# An antibody Fv against a Brevundimonas DUF2007 protein

The starting design was an antibody Fv lying across the strands and loops of a DUF2007 domain-containing protein from Brevundimonas. All structures and binding outcomes here were predicted by computer, not measured.

Target: MSYLVTYEAGEKDLATCVSDDRAALRLAALFEAQGLTGVIIQDGGTGEVFSPVAFRLRCGQGSQATRGVD

Starting design: VH: EVQLVQSGAEVKKPGASVKVSCKASGYDFTRFATHWVRQAPGQGLEWIGYILVSLGRITYRRKFQGRVTMTADTSTSTVYMELSSLRSEDTAVYYCARDFNYSGALGYWGQGTLVTVSS VL: DVQVTQSPSSLSASVGDRVTITCRSSQSSLQSNIVYFFSWYLHKPGKAPQLLIYEASNRASGVPDRFSGSGSGTDFTLTISSLQPEDFATYYCQQSYALRLTFGQGTKVEIK

Structure prediction before any mutation:
């Protein structure tokens, strides 16, 4: 499952493709830690757009039941 | 099913404004970019910009900066594009469209809205 | 600004002909931190544009096998292997740069 992680760079947006949701979250967190603005994650299959916060919550909800087992 | 239904044709005088609507159905439109594209008679397709409602993010092509405003009404699932200070060269069919996937491929299109600017 | 140059501007062809349309971008898609995508559209008067090819080479659903896309970097090609009567239309390439889009100027394919 591929994602596009984008941030604003003046009049340009810069985007990097990553292969999974964990990689997308790590890259988005890295960009935000550098003070980059407009960080978004876009789902490669649907085009659905997320903020890093919204994406983390979605990924956490998907693994919530398994977290209790570990 | 994904559908985009646009408002009807408009006739305007130079210097006026026009506001075109695009009603989305079959998906949560706030989670997807809605793009606007126009085609003037005898001309090619021209990208105007997009709106991302859930993130409050709007981007205009530089040519239109200062004359275009995109808004949305979540209660009606409708996106609007307003173009001000109209000129004859703004005569065109205006389309709203949505990404097919993250590649910026526009897979879903409204039927188009003809805007005619004439004295 | 990204510029996309499409050629030819127009061409005349007969049913059964092989047609090739090219686009060239001012920005390469091969840089490690920059991802660009290319798409191709068919457009007939009075109708909305129709997506033919996405991600340079993938046919959209319902698009006949005679349409194919290829290319990478700055140079991209749409090929129609055997032109049919319904294929007389204007074709557009489009580059996406994140969420920003740039269309080529179009290629009008006319009956000879």
């Amino acid at each position: 499952m591929s994602y596009l992680v984008t941030y604003e760079a003046g009049e340009k947006d810069l985007a990097t493709c990553v292969s999974d949701d964990r990689a997308a979250l790590r890259l988005a967190a890295l960009f935000e830690a550098q003070g980059l603005t407009g960080v978004i994650i876009q789902d490669g299959g649907t085009g659905e757009v997320f903020s890093p916060v919204a994406f983390r919550l979605r990924c956490g909800q998907g693994s919530q039941a398994t977290r209790g087992v570990d | 099913e994904v559908q985009l239904v646009q408002s009807g044709a408009e006739v305007k005088k130079p210097g006026a404004s026009v506001k075109v609507s695009c009603k989305a159905s079959g998906y949560d439109f706030t989670r997807f970019a809605t793009h606007w594209v126009r085609q003037a008679p005898g001309q090619g397709l021209e990208w105007i910009g997009y709106i991302l409602v859930s993130l409050g993010r709007i981007t205009y092509r530089r040519k239109f900066q200062g004359r275009v405003t995109m808004t949305a009404d979540t209660s009606t699932s409708t996106v609007y594009m307003e173009l001000s200070s109209l000129r004859s060269e703004d005569t065109a069919v205006y389309y709203c469209a949505r990404d097919f996937n993250y590649s910026g491929a526009l897979g879903y299109w409204g039927q188009g809205t003809l805007v005619t600017v004439s004295s | 600004d990204v510029q996309v140059t499409q050629s030819p501007s127009s061409l005349s062809a007969s049913v059964g002909d092989r047609v090739t349309i090219t686009c060239r971008s001012s920005q390469s898609s091969l840089q490690s931190n920059i991802v660009y995508f290319f798409s191709w559209y068919l457009h007939k008067p009075g109708k909305a544009p129709q997506l033919l090819i996405y991600e340079a080479s993938n046919r959209a659903s319902g698009v006949p096998d005679r349409f194919s896309g290829s290319g990478s970097g700055t140079d991209f090609t749409l090929t129609i292997s055997s032109l049919q009567p319904e294929d007389f239309a204007t074709y557009y390439c489009q580059q996406s740069y994140a969420l920003r889009l740039t269309f080529g100027q179009g290629t009008k394919v006319e009956i000879k």

With each chain numbered sequentially, heavy-chain CDR-H1 and CDR-H2 met the target strand from Gly47 to Phe50, while CDR-H3 reached across target Leu4, Cys17 and Gln42. The light-chain loops followed the target from Glu11 to Ala15.

## The heavy-chain loops beside target Val49

The first trial made heavy-chain R31S in CDR-H1. The arginine had rested on target Glu48 and Phe50, forming a salt bridge with Glu48 and hydrogen bonds to the Val49 backbone. The substitution was strongly disfavored by the calculation. No reliable pose emerged, perhaps because this version of the interface depended on the long, charged side chain.

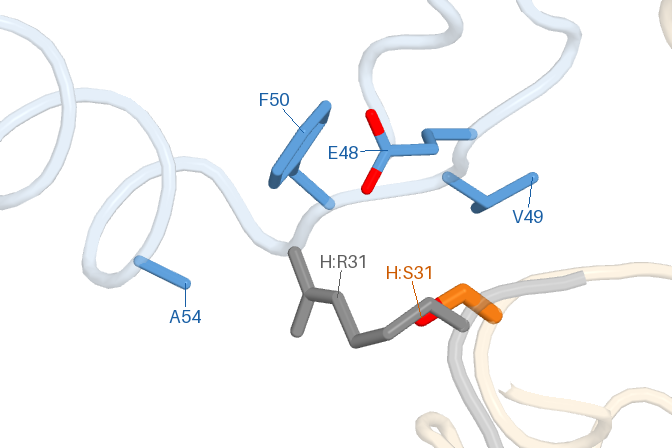
Heavy-chain R31S by target Glu48, Val49 and Phe50, with the old side chain gray, the new one orange and target residues blue. Throughout, dashed lines are the polar contacts of just the one model drawn; the text counts only contacts that most of the models share.

Heavy-chain S54D replaced a CDR-H2 serine that grazed target Val49. It was predicted to be deleterious. The variant could not be placed with confidence, but a carboxylate may be unwelcome beside a hydrophobic residue on an already acidic target.

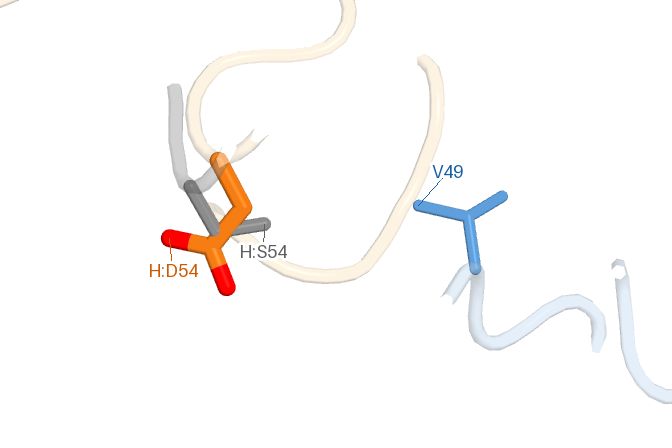
Heavy-chain S54D beside target Val49.

## The CDR3 and CDR1 loops of both chains

In CDR-L3, light-chain Y97S removed a ring that lay against target Lys12 and Asp13. This was expected to enhance affinity greatly, and the variant became the working design. The serine hydrogen-bonded to the Asp13 backbone, and light-chain Phe37, Leu99 and Arg100 gained packing against target Leu4, Gln42 and Asp13, respectively. The smaller residue probably let the light chain settle closer, outweighing a lost hydrogen bond between heavy-chain Asp99 and target Gln42.

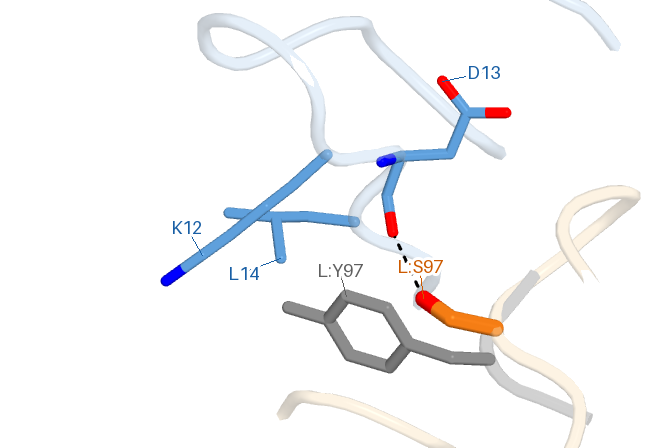
Light-chain Y97S with target Lys12, Asp13 and Leu14.

Heavy-chain N101Q lengthened a CDR-H3 amide that skimmed the target from Gly44 to Gly47. It was computed to be highly unfavorable. Glutamine made only glancing contacts, and light-chain Leu99 lost its packing on target Gln42, suggesting that the extra length disturbed the neighboring fit.

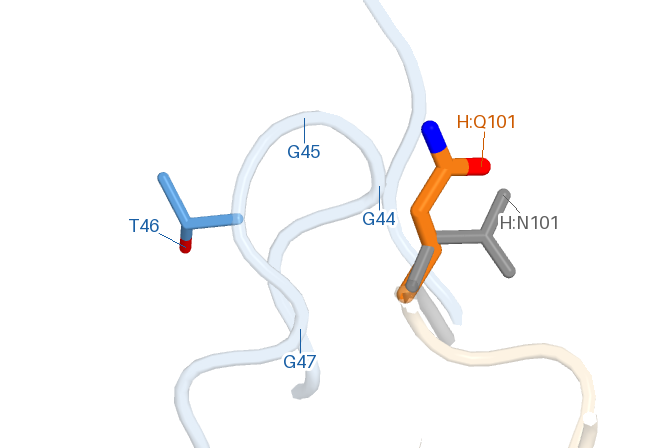
Heavy-chain N101Q beside target Gly44 through Gly47.

Heavy-chain F32Y added a hydroxyl to the CDR-H1 ring covering target Thr46, Gly47 and Glu48. The change was predicted to destabilize the complex severely. Without a dependable pose the cause remained uncertain, although the hydroxyl may have lacked room at the tip of the rigid ring.

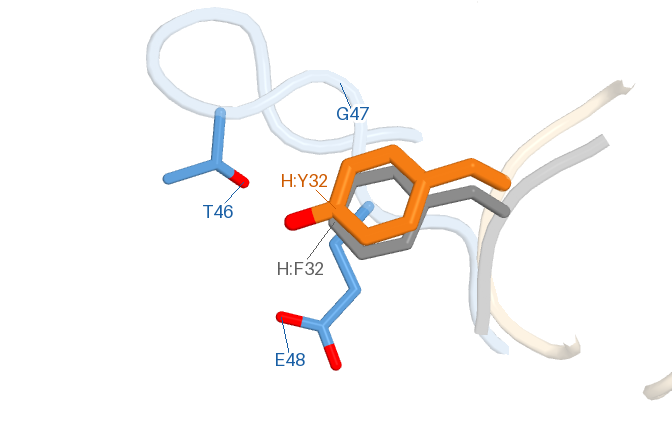
Heavy-chain F32Y with target Thr46, Gly47 and Glu48.

In CDR-L1, light-chain V35E replaced a valine that touched target Leu4 and Thr16 and shared a backbone hydrogen bond with Ala15. It was expected to reduce affinity sharply. No convincing arrangement was found, plausibly because burying a charge beside Leu4 was costly.

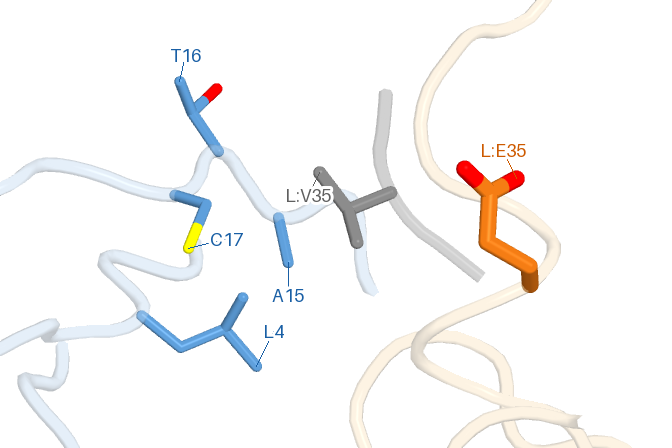
Light-chain V35E, laid onto the earlier design's pose, with target Leu4, Ala15, Thr16 and Cys17.

Heavy-chain N101F put a ring in place of the asparagine bordering target Gly44 to Gly47. The calculation disfavored it heavily and left the binding mode unresolved. As with glutamine, a larger side chain may have crowded this glycine-rich turn.

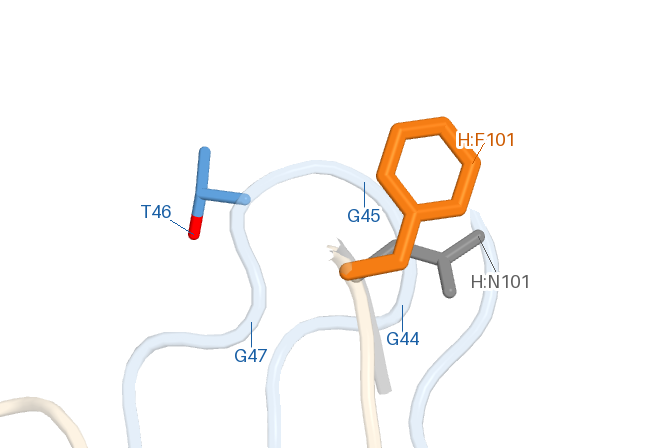
Heavy-chain N101F beside target Gly44 through Gly47.

Light-chain A98G removed a CDR-L3 methyl group that rested on target Thr6. Predicted to be beneficial, it joined Y97S in the working design. Glycine itself made little contact, but neighboring Leu99 gained a backbone hydrogen bond to target Asp13 and packing against Ile40, while light-chain Val35 lost its packing on target Thr16. Glycine's small size or backbone freedom probably helped the loop reseat.

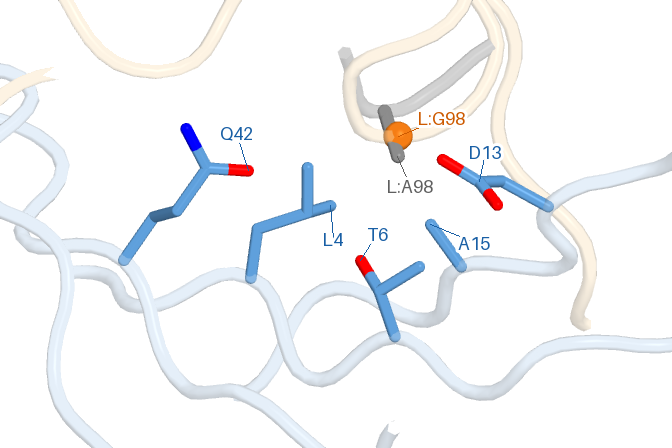
Light-chain A98G among target Leu4, Thr6, Asp13, Ala15 and Gln42.

Heavy-chain R31S was then tried in this new background, where the arginine still paired with target Glu48 and bonded to Val49 but no longer lay on Phe50. The substitution was predicted to be about neutral and was not kept. Serine preserved the Glu48 packing and the backbone-to-backbone bond with Val49. The salt bridge appeared dispensable here, perhaps because the light chain now held the pose better.

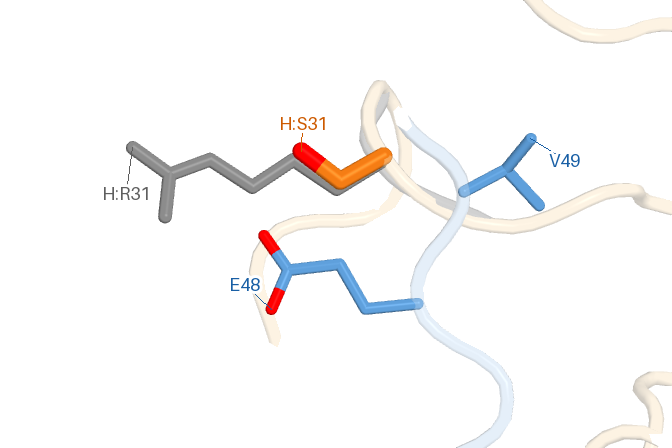
Heavy-chain R31S with target Glu48 and Val49.

Heavy-chain D99V replaced a CDR-H3 aspartate that by now only brushed target Gln42. It was computed to be favorable and entered the working design. Valine lightly touched target Thr46 and Gly47, and light-chain Leu99 lost its packing on Gln42. These contacts did not explain the gain, though removing a poorly partnered charge may have helped.

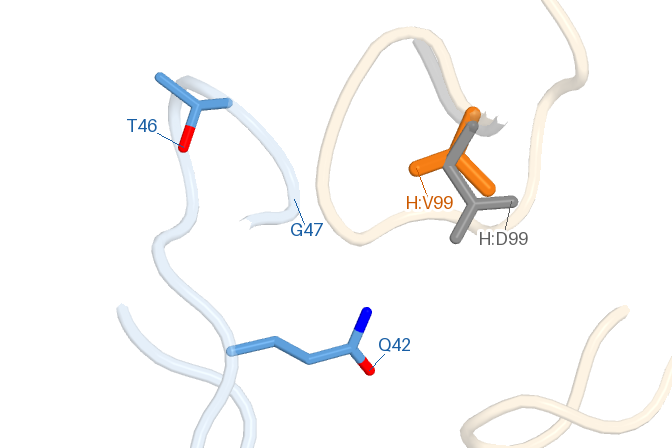
Heavy-chain D99V near target Gln42, Thr46 and Gly47.

Heavy-chain Y102F took the hydroxyl from a CDR-H3 ring nestled among target Ser2, Tyr3, Leu4, Cys17, Gln42, Asp43 and Gly44. Predicted affinity was essentially unchanged, and tyrosine stayed. Phenylalanine met the same residues, implying that the ring did most of the work.

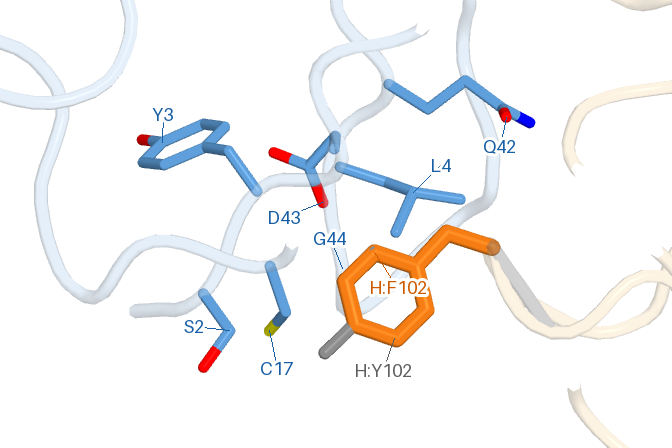
Heavy-chain Y102F among target Ser2 through Leu4, Cys17 and Gln42 through Gly44.

Light-chain G98Y placed a ring where glycine had faintly contacted target Leu4, Thr6, Asp13, Ala15 and Gln42. This was predicted to be strongly deleterious. Tyrosine packed against most of those residues, and heavy-chain Leu55 and Arg57 reached target Ile40. However, light-chain Val35 and Leu99 lost their backbone hydrogen bonds to target Ala15 and Asp13, and Leu99 left Ile40. The bulk apparently wedged the light chain away from the strand, a loss that added packing could not repay.

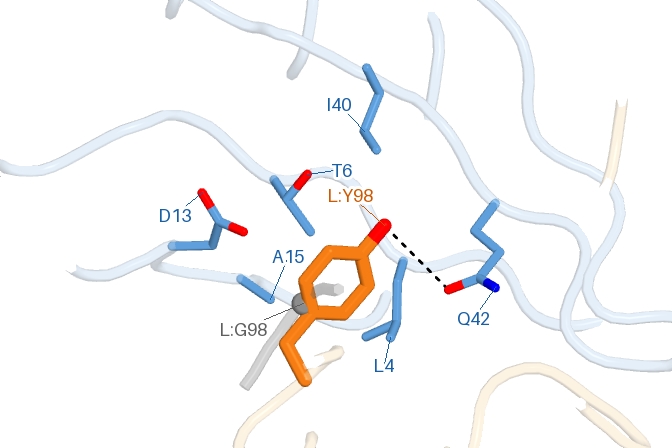
Light-chain G98Y among target Leu4, Thr6, Asp13, Ala15, Ile40 and Gln42.

Heavy-chain N101Y again replaced the asparagine at the edge of target Gly44 to Gly47. A large reduction in affinity was expected. Tyrosine merely grazed the glycines, although light-chain Val35 gained packing on target Ala15. Together with glutamine and phenylalanine, it suggested either a size limit or a role for asparagine in shaping CDR-H3.

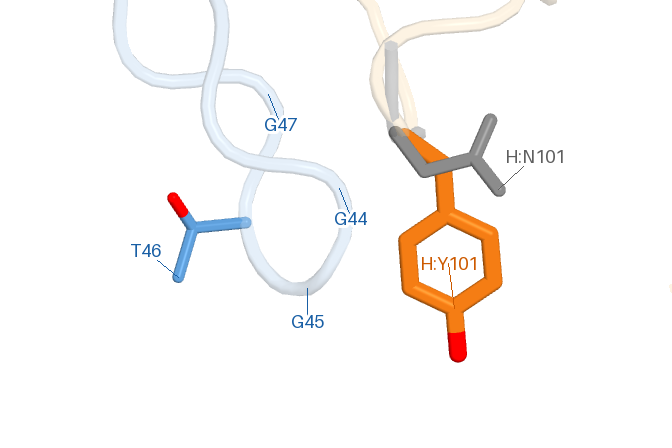
Heavy-chain N101Y beside target Gly44 through Gly47.

## Heavy-chain packing from target Thr46 to Ser51

Heavy-chain L55A shortened a CDR-H2 leucine that leaned on target Phe50 and Ser51. The calculation disfavored it. Alanine made only marginal contact with target Ile40, and although heavy-chain Arg57 gained packing there, this probably did not replace the lost hydrophobic surface.

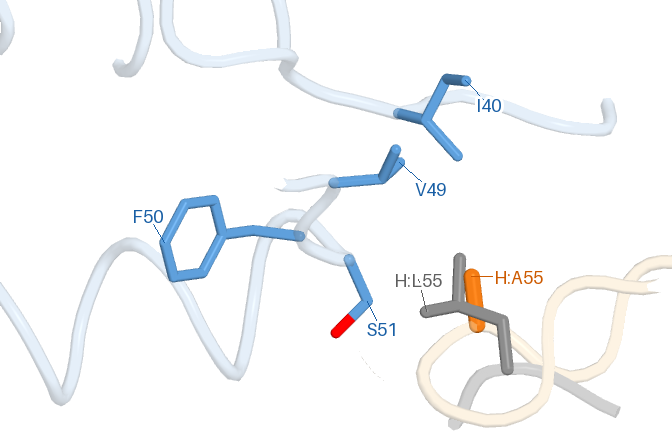
Heavy-chain L55A with target Ile40, Val49, Phe50 and Ser51.

Heavy-chain F32R exchanged the ring over target Thr46, Gly47 and Glu48 for a flexible cation. It was computed to be unfavorable. Arginine hydrogen-bonded to the Thr46 backbone and lay against Glu48 without forming a salt bridge. A flat, nonpolar ring seemed the better cover for the surface around Gly47.

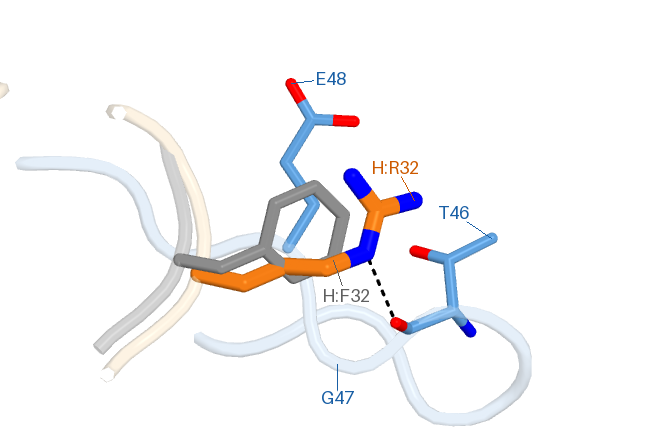
Heavy-chain F32R with target Thr46, Gly47 and Glu48.

## CDR-L3 around target Asp13

Light-chain L99V trimmed the leucine that reached target Ile40 and made a backbone hydrogen bond to Asp13. The substitution was predicted to destabilize the complex. Valine kept the bond but lost the Ile40 contact, presumably for lack of reach.

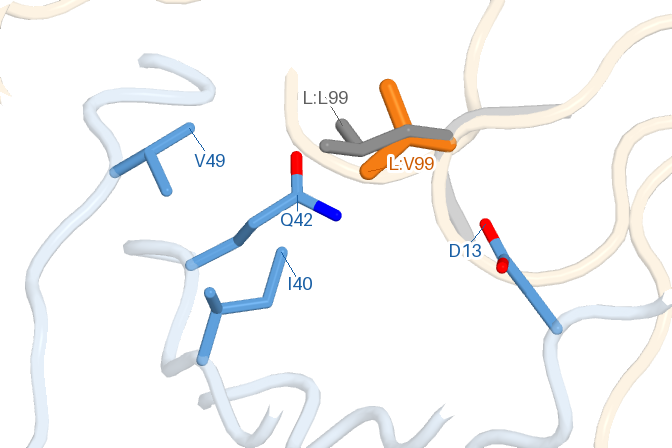
Light-chain L99V near target Asp13, Ile40, Gln42 and Val49.

Light-chain R100S removed an arginine that ran along target Glu11, Lys12 and Asp13, bonding to the Glu11 backbone and forming a salt bridge with Asp13. Affinity was expected to fall. Serine scarcely reached Lys12 and Asp13, and heavy-chain Leu55 lost its packing on target Phe50. Both length and positive charge likely mattered at this acidic patch.

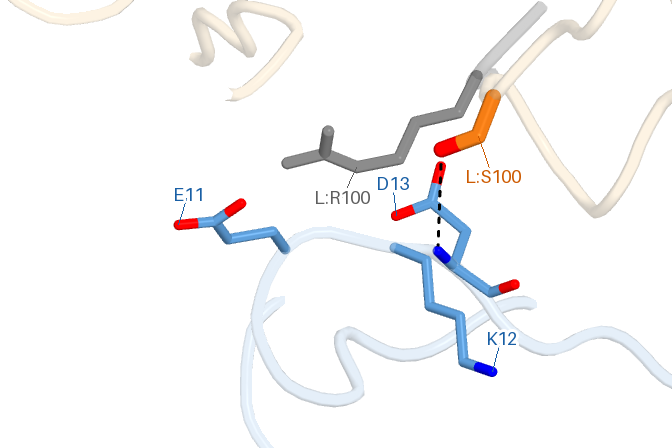
Light-chain R100S with target Glu11, Lys12 and Asp13.

## The whole interface

The best design carried light-chain Y97S and A98G with heavy-chain D99V, and the calculation strongly favored it over the start.

Final design: VH: EVQLVQSGAEVKKPGASVKVSCKASGYDFTRFATHWVRQAPGQGLEWIGYILVSLGRITYRRKFQGRVTMTADTSTSTVYMELSSLRSEDTAVYYCARVFNYSGALGYWGQGTLVTVSS VL: DVQVTQSPSSLSASVGDRVTITCRSSQSSLQSNIVYFFSWYLHKPGKAPQLLIYEASNRASGVPDRFSGSGSGTDFTLTISSLQPEDFATYYCQQSSGLRLTFGQGTKVEIK

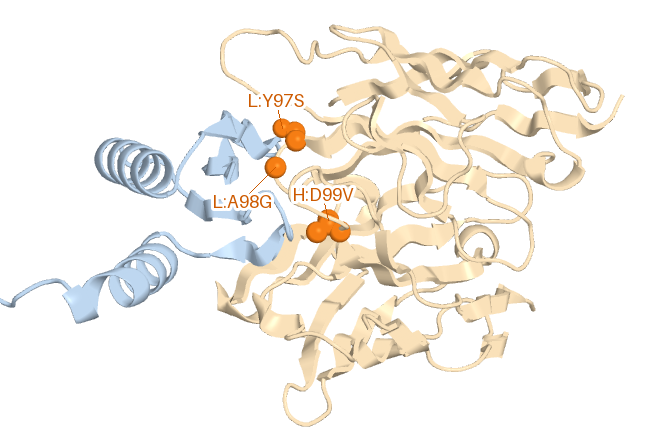
The final complex, with the target pale blue, the binder pale orange and side chains that differ from the start as orange spheres.

The predictions favored a light chain seated closely enough to hydrogen-bond with target Asp13 and Ala15. This called for small residues at light-chain 97 and 98, leucine at 99 to reach target Ile40, arginine at 100 for the acidic patch, and nonpolar valine rather than glutamate at 35.

On the heavy chain, they favored phenylalanine at 32, leucine at 55, valine over aspartate at 99 and asparagine at 101. Either tyrosine or phenylalanine supplied the broad contact at 102, and Arg31 became replaceable once CDR-L3 had changed. The changes to avoid were bulk at light-chain 98 or heavy-chain 101, tyrosine or arginine at heavy-chain 32, and new negative charge beside target Leu4 or Val49.